Interviewer: The starting design is an antibody Fv against a subtilisin-like serine protease from Methanosarcina.

Target: MAKSVIVELRAPANFSMQEALDSDVAKLPGFKIDPECGPVPVSPSKETVKNLEIENEKVFLIRGTVEEEKEEELKRLPDVLKVWNDTQIEPF

Starting design: VH: QITLKESGPTLVKPTQTLTLTCTFSGFPFSTDTQSISWIRQPPGKALEWLASIWSDDVKLNNPSLKSRLTVTKDTSKNQVVLTMTNMDPVDTATYYCARIILTVDLGPTDEIWGQGTLVTVSS VL: DIQMTQSPSSLSTSVGDRVTITCRASQDVSNRFAWYQQKPGKAPKLLIYAADKLQSGVASRFSGSGSGTDFTFTISSLQPEDVATYFCQQNLFVKMTFGQGTKLEIK

Co-folded model of the target and the binder:
């Protein structure tokens, strides 16, 4: 069974949408990126990441579905900061 | 000073296609965490988000309207264009564009809105 | 879809009074919550973001609190220029939904 999620992925500031599409998140067996929603770049918050000093980094929000048995693996991938349940996604 | 201005027709007939242009100045639309968003407000009703576009051409459309909406940009003209097909009287609203910076764990943090343009859909 | 239940729908009070407006999201939105002010014929103005953070240039009499599903907006001492409609908004992802608003008037 798959569930809808939003993944916060840390990346170098010079990464584009294409590099996020080539990430370990996007390639995880059991994860499917939403084909209608490319990775969304967002600014890091200094209040949220003050221990990391990530001013030269960015975060992508990646919307998709993950098989329930792969959810913990997704959360453990390098540079995955957080995985949210995405209650606003309509079924594909 | 950051400014945004919506332009386009003020009256559209049912079934026609609406094209609105957001012309902006006072910031480079080159920082990839900035978006230009379209939001509308029917008279006396709540605001409704329509679509967003980022400088690297990432796009999101409101799922309830996605088949009707197209958003594009022309960075050489400092413009973002919204196209909405098959207009209906229920689409009568004031249409706004806004520059929004999306911040991790905080959501939208810095917003500058245009003045809005009323579009009436009537036969 | 995340529904926003805002109360009261209208409020009439006196200059200097404390104003409280509440909003409930139909599901947990963490701190992805904002408050807007809109005066007739004008675009909305963001006052509070991330539930409790004051937007730059906004007077300190405005404040917000809450997390999850229950959120409160407060004007500590109402001023004449605060006559407006106030909206809550959830923004958990880029998709936004807004409350129907609270019309604030002065007696």
């Amino acid at each position: 069974m798959a569930k809808s999620v939003i993944v916060e992925l840390r990346a170098p500031a010079n990464f584009s949408m294409q590099e996020a599409l080539d990430s370990d998140v996007a390639k995880l067996p059991g994860f499917k990126i939403d084909p209608e929603c490319g990775p969304v770049p967002v600014s890091p918050s200094k209040e949220t990441v003050k221990n990391l000093e990530i001013e030269n980094e960015k975060v992508f929000l990646i919307r998709g579905t993950v098989e329930e048995e792969k959810e913990e693996e997704l959360k453990r991938l390098p540079d995955v900061l957080k995985v949210w349940n995405d209650t606003q996604i309509e079924p594909f | 000073q950051i400014t945004l201005k919506e332009s386009g027709p003020t009256l559209v007939k049912p079934t026609q296609t609406l094209t609105l242009t957001c012309t902006f100045s006072g910031f480079p639309f080159s920082t990839d965490t900035q978006s230009i968003s379209w939001i509308r407000q029917p008279p006396g009703k709540a605001l409704e988000w329509l679509a967003s576009i980022w400088s690297d051409d990432v796009k999101l459309n409101n799922p309830s309207l996605k088949s009707r909406l197209t958003v594009t940009k022309d960075t050489s003209k400092n413009q973002v264009v919204l196209t909405m097909t098959n207009m209906d009287p229920v689409d009568t609203a004031t249409y706004y564009c806004a520059r929004i910076i999306l911040t991790v764990d905080l959501g939208p943090t810095d917003e500058i809105w245009g003045q809005g343009t009323l579009v009436t859909v009537s036969s | 879809d995340i529904q926003m239940t805002q109360s009261p729908s209208s409020l009439s009070t006196s200059v200097g009074d404390r104003v409280t407006i509440t909003c409930r999201a139909s599901q947990d939105v963490s701190n992805r919550f904002a408050w807007y002010q809109q005066k007739p014929g004008k675009a909305p103005k963001l006052l509070i973001y991330a539930a409790d953070k004051l937007q730059s240039g906004v007077a300190s009499r405005f404040s917000g609190s809450g997390s999850g599903t229950d959120f409160t907006f407060t004007i500590s001492s109402l001023q004449p220029e605060d006559v407006a409609t106030y909206f809550c908004q959830q923004n958990l992802f880029v998709k936004m939904t807004f409350g129907q608003g609270t019309k604030l008037e002065i007696k």

How does it sit?

Designer: All structures and outcomes here are computed, with nothing measured at the bench. Numbering is sequential along each chain; antibody residues are marked heavy or light, and the rest are the target's. Heavy L102 and heavy V104, in CDR-H3, form backbone hydrogen bonds with S43, while heavy W54 covers V40 and P41. Light F93 rests against I6, C37 and L61, and other light-chain residues reach W84, T87 and Q88.

Interviewer: What does heavy L60→N + heavy I101→A do?

Designer: The leucine touches C37 and V40, and the isoleucine grazes S43. The pair is predicted to be harmless but no gain, so the start remains the working design. Asparagine keeps only C37 and alanine has no lasting contact, suggesting neither original side chain is essential.

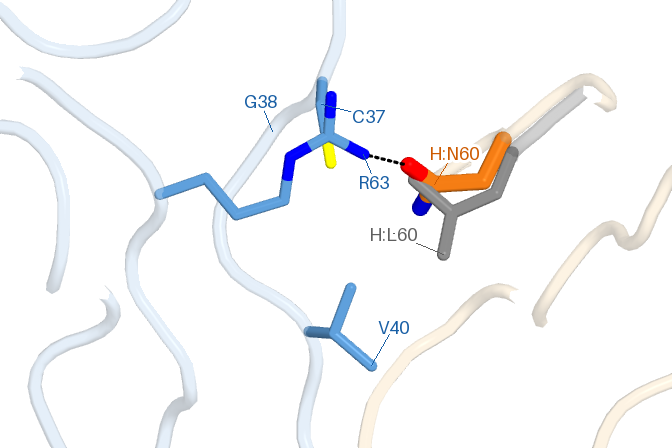
Heavy L60→N, with the old side chain gray, the new one orange, and target C37, G38, V40 and R63 blue. The close-ups each come from a single predicted structure, whose polar contacts are dashed; the text counts only contacts that most of the models share.

Interviewer: And light R32→W?

Designer: This CDR-L1 arginine forms a salt bridge with E8 and leans on W84. The replacement is predicted to be helpful and enters the working design. Tryptophan gives up the bridge but keeps W84, while light L92 gains I6, light D28 bonds to T87 and heavy D105 reaches W84. An uncharged, hydrophobic residue probably suits this patch.

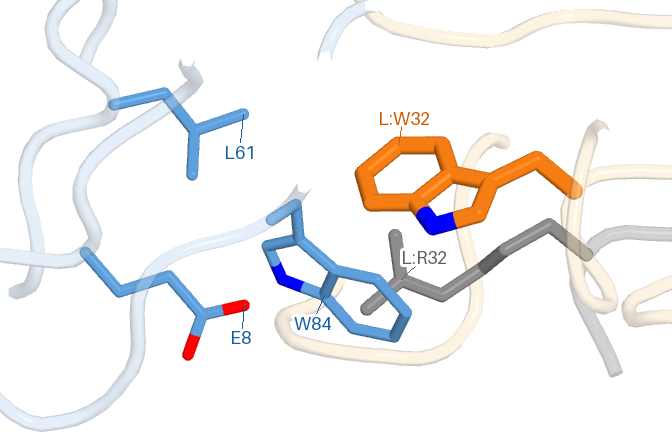
Light R32→W beside target E8, L61 and W84.

Interviewer: What about heavy V104→Y?

Designer: Valine sits among V42, P44 and V59. Tyrosine is predicted to be harmful. It retains V59 and the backbone bond, hydrogen-bonds to E8 and reaches T48 and L81, but leaves V42 and P44. The ring may be too bulky for the original seat.

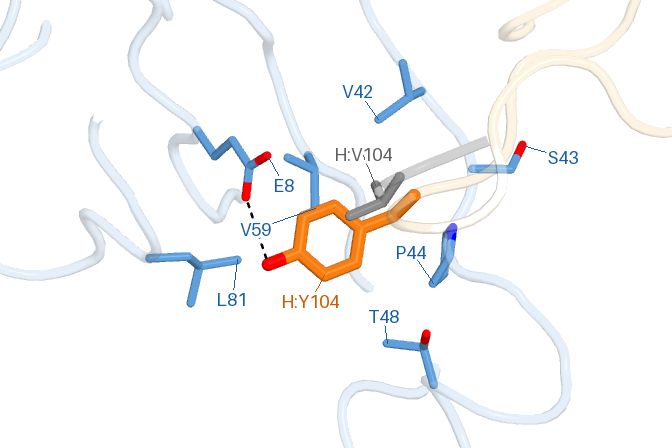
Heavy V104→Y among target E8, V42, P44, T48, V59 and L81.

Interviewer: Next door, heavy T103→H?

Designer: Threonine lies against S45, and replacing it is predicted to be harmful. Histidine touches S43 instead, and light-chain contacts with W84 and T87 disappear, perhaps because the larger residue shifts the antibody.

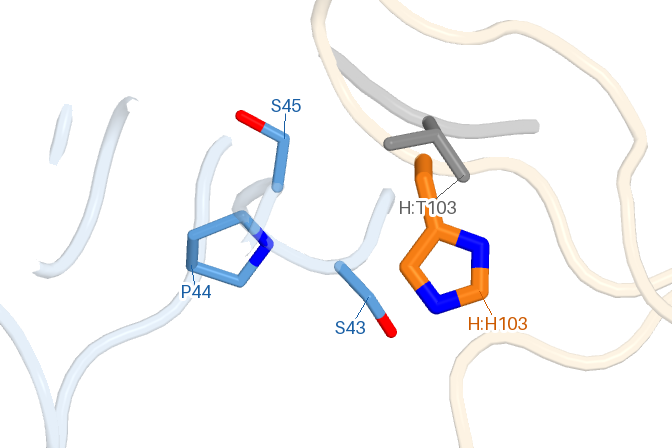
Heavy T103→H alongside target S43, P44 and S45.

Interviewer: How does heavy L60→E + light F93→I fare?

Designer: The leucine meets C37; the phenylalanine now spans I6, C37, V40, L61 and R63. This mutant is predicted to be harmful. Glutamate bonds to the G38 backbone, but isoleucine reaches only L61. Lost aromatic packing is a plausible cause, though neither replacement is tested alone.

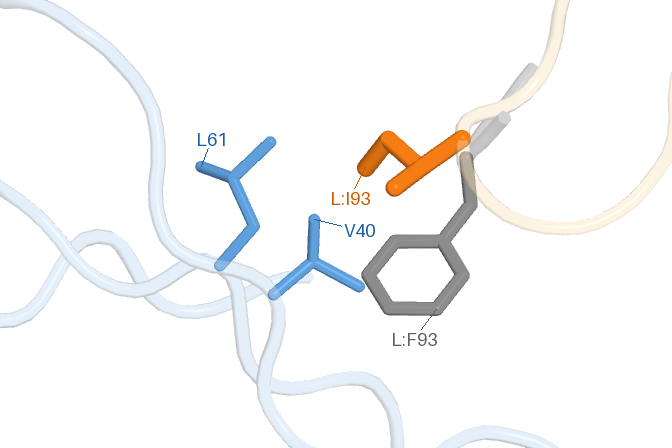
Light F93→I near target V40 and L61, with the old binder overlaid on the new pose.

Interviewer: And heavy D105→G?

Designer: Aspartate touches W84 and sits near E8, another negative charge. Removing it is nevertheless predicted to be harmful. Glycine holds no stable contact, and light W32 loses W84. Lost packing or a floppier loop may outweigh any relief from repulsion.

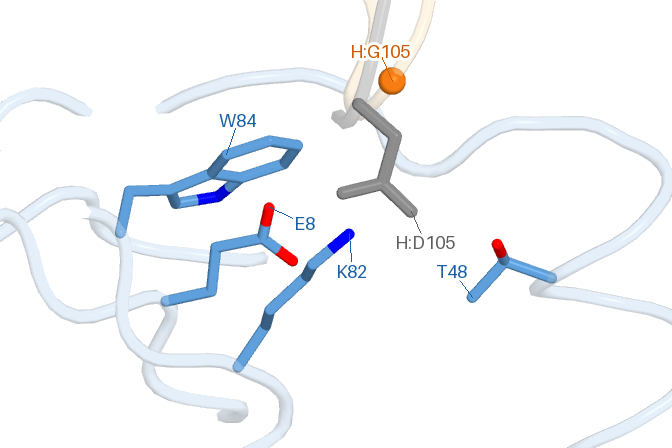
Heavy D105→G with target E8, T48, K82 and W84.

Interviewer: What happens with heavy I101→H + light W32→I?

Designer: The heavy isoleucine skims S43, and the light tryptophan contacts W84. Together the replacements are predicted to be harmless, roughly a tie, so the working design stands. Histidine hydrogen-bonds to S43, while light I32 makes no steady contact. Gain may offset loss, or shedding arginine at light 32 may matter more than having a ring.

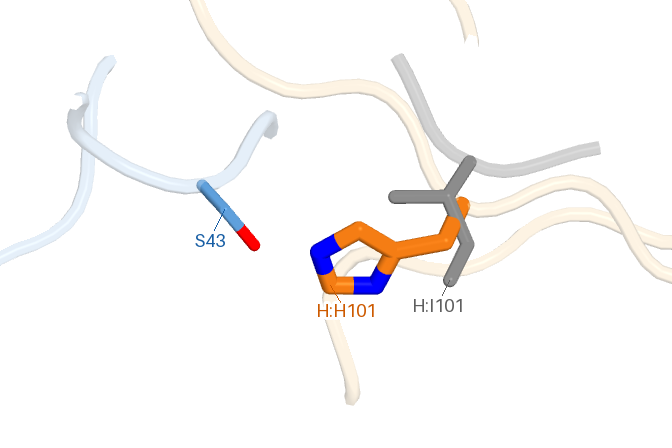
Heavy I101→H next to target S43.

Interviewer: Light Q90→Y?

Designer: This CDR-L3 glutamine hydrogen-bonds to Q88. The prediction for tyrosine is harmful. It touches Q88 without bonding, and light L92 loses its own backbone bond to Q88. The ring seems to disturb a small polar network.

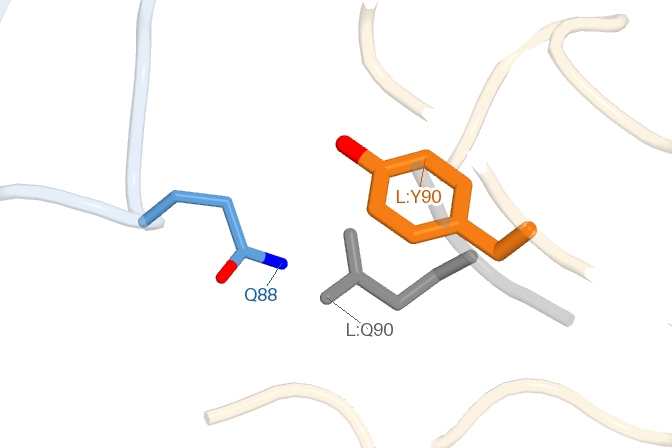
Light Q90→Y facing target Q88.

Interviewer: What about heavy W54→E + heavy D105→K?

Designer: Tryptophan covers V40 and P41, while aspartate lies by W84 and E8. The combination is predicted to be severely harmful. No reliable pose emerges, so new contacts cannot be described. Putting a charge against a hydrophobic strand could be costly, but the lysine may share the blame.

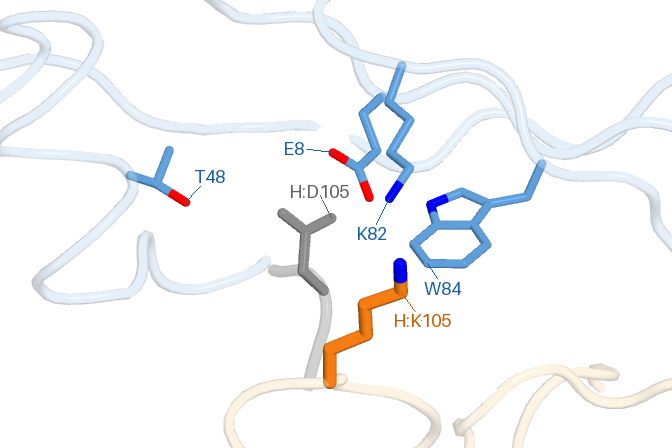
Heavy D105→K near target E8, T48, K82 and W84, with the mutant overlaid on the earlier design's pose.

Interviewer: And heavy D32→Y?

Designer: This CDR-H1 aspartate touches P41 and forms a salt bridge with K58. Swapping it is predicted to be harmful. Tyrosine lies against both, but that packing apparently cannot replace the charge pair.

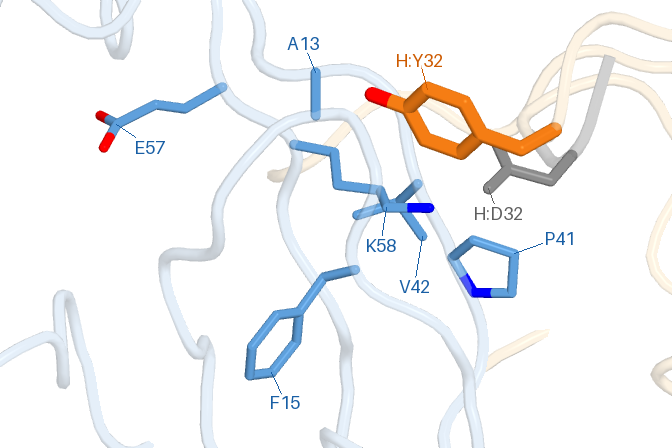
Heavy D32→Y with target residues including P41 and K58.

Interviewer: How about light K95→L?

Designer: Lysine rests on Q88 without a salt bridge to the target. Leucine is predicted to be helpful and joins the working design. It keeps Q88, and heavy V104 picks up T48. The contacts explain little; possibly leucine provides similar packing without the cost of stripping water from a charge.

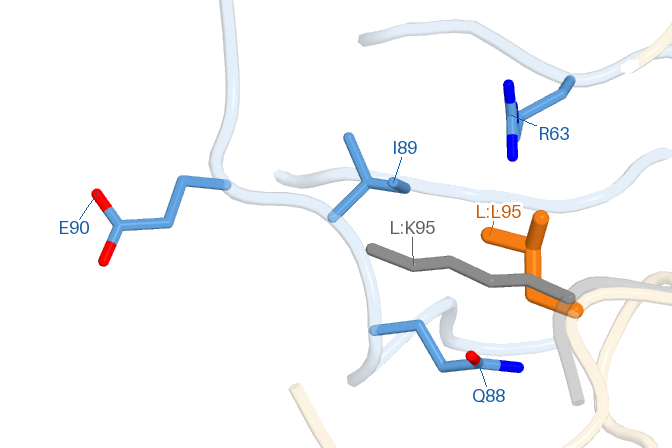
Light K95→L near target R63, Q88, I89 and E90.

Interviewer: What does heavy V58→T + heavy L102→F do?

Designer: Valine contacts M17 and V40; leucine touches V42 and pairs its backbone with S43. Predicted to be helpful, this mutant becomes the working design. Threonine meets V40 and P41, and phenylalanine preserves leucine's contacts. Heavy W54 gains a bond to the P41 backbone, and heavy T31 and heavy Q34 reach L52, although heavy T33 loses its S43 bond and heavy V104 sheds some packing. The loops may settle better overall, but neither replacement can be credited separately.

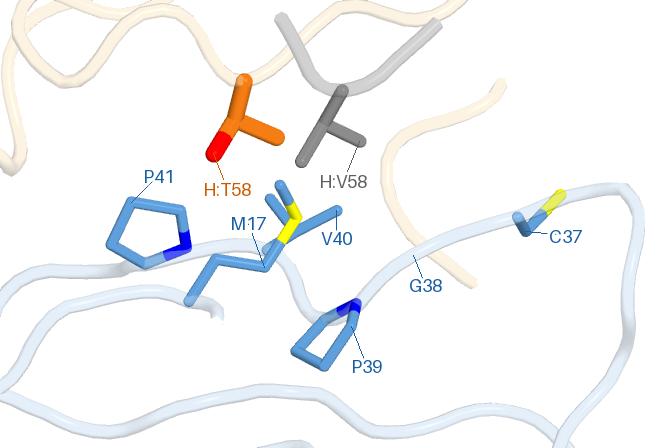
Heavy V58→T beside target M17, V40 and P41.

Interviewer: And heavy T33→D?

Designer: Threonine lies along P41, V42 and S43 and hydrogen-bonds to E55. Here aspartate is predicted to be harmful. It bonds to S43 but abandons P41 and E55, and its loop neighbours lose L52. Repulsion from E55 is a likely contributor.

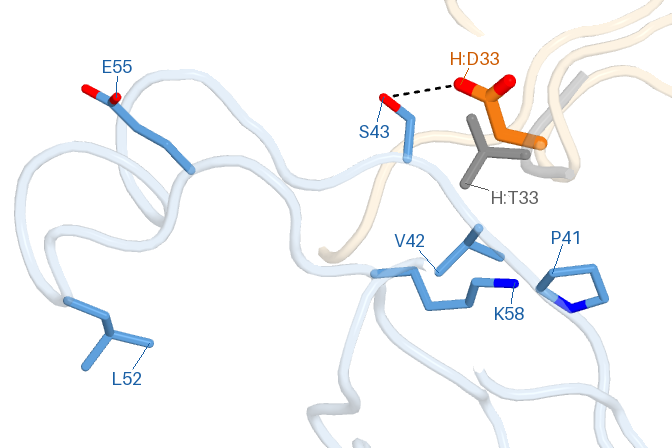
Heavy T33→D among target P41, V42, S43, L52 and E55.

Interviewer: What about heavy T109→F + light Y49→D?

Designer: Both original residues touch K46, and the framework tyrosine also hydrogen-bonds to it. Changing both is predicted to be harmful. Phenylalanine contacts K46 and V49, but aspartate does not engage the lysine despite its opposite charge. It may be too short, though the two effects cannot be separated.

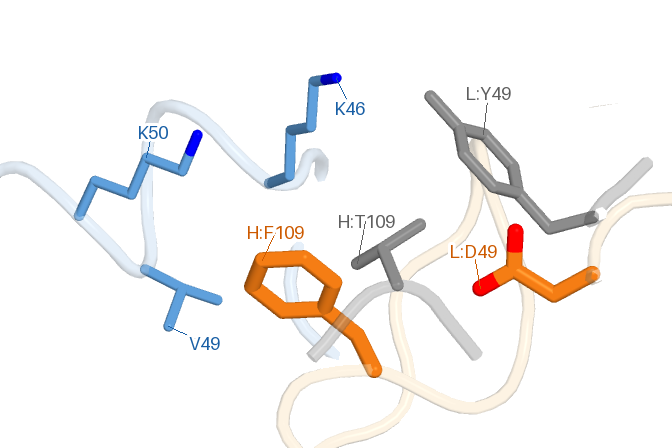
Heavy T109→F + light Y49→D around target K46, V49 and K50.

Interviewer: How does heavy T58→S + heavy R99→K fare?

Designer: Threonine sits on V40 and P41, while arginine only brushes L52. This pair is predicted to be harmful. Serine keeps just V40, lysine finds no steady partner, and other heavy-chain contacts with V49 and L52 vanish. Either original residue might help position the loops.

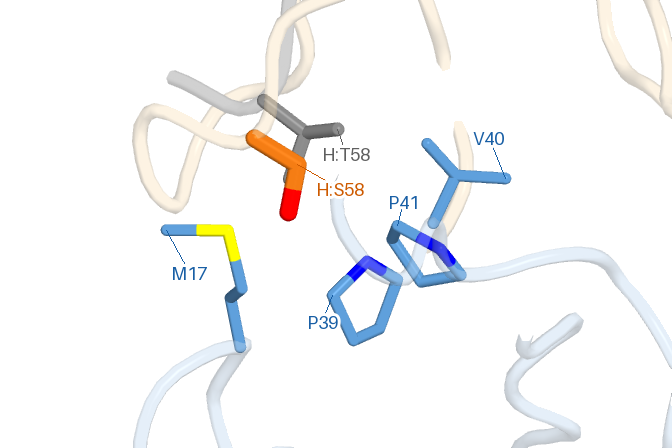
Heavy T58→S by target M17, P39, V40 and P41.

Interviewer: Which design comes out best overall?

Designer: The one carrying light R32→W + light K95→L + heavy V58→T + heavy L102→F. It is predicted to be far better than the start, with a confidently modelled interface.

Final design: VH: QITLKESGPTLVKPTQTLTLTCTFSGFPFSTDTQSISWIRQPPGKALEWLASIWSDDTKLNNPSLKSRLTVTKDTSKNQVVLTMTNMDPVDTATYYCARIIFTVDLGPTDEIWGQGTLVTVSS VL: DIQMTQSPSSLSTSVGDRVTITCRASQDVSNWFAWYQQKPGKAPKLLIYAADKLQSGVASRFSGSGSGTDFTFTISSLQPEDVATYFCQQNLFVLMTFGQGTKLEIK

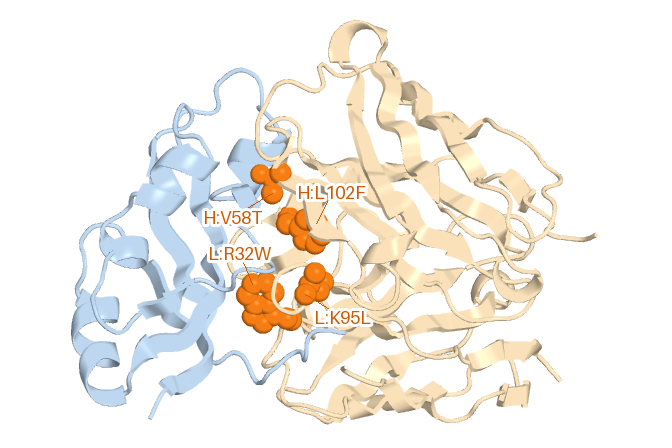
The whole final complex, with the target pale blue, the binder pale orange and side chains that differ from the start as orange spheres.

Interviewer: So what does this target want from a binder?

Designer: The predictions favor a heavy chain that follows V40 through S45, with backbone bonds from heavy 102 and 104 to S43. They favor compact residues at heavy 103 and 104, aspartate at heavy 32 facing K58, and threonine at heavy 33. On the light chain, they favor hydrophobic residues over positive ones at 32 and 95, and a hydrogen-bonding glutamine at 90. Paired replacements give less direct support for aromatics at heavy 54, heavy 102, light 49 and light 93, and for threonine at heavy 58.

They argue against rings at heavy 32, 103 and 104 or light 90, a negative charge at heavy 33 beside E55, and glycine at heavy 105, even though it removes an apparent charge clash.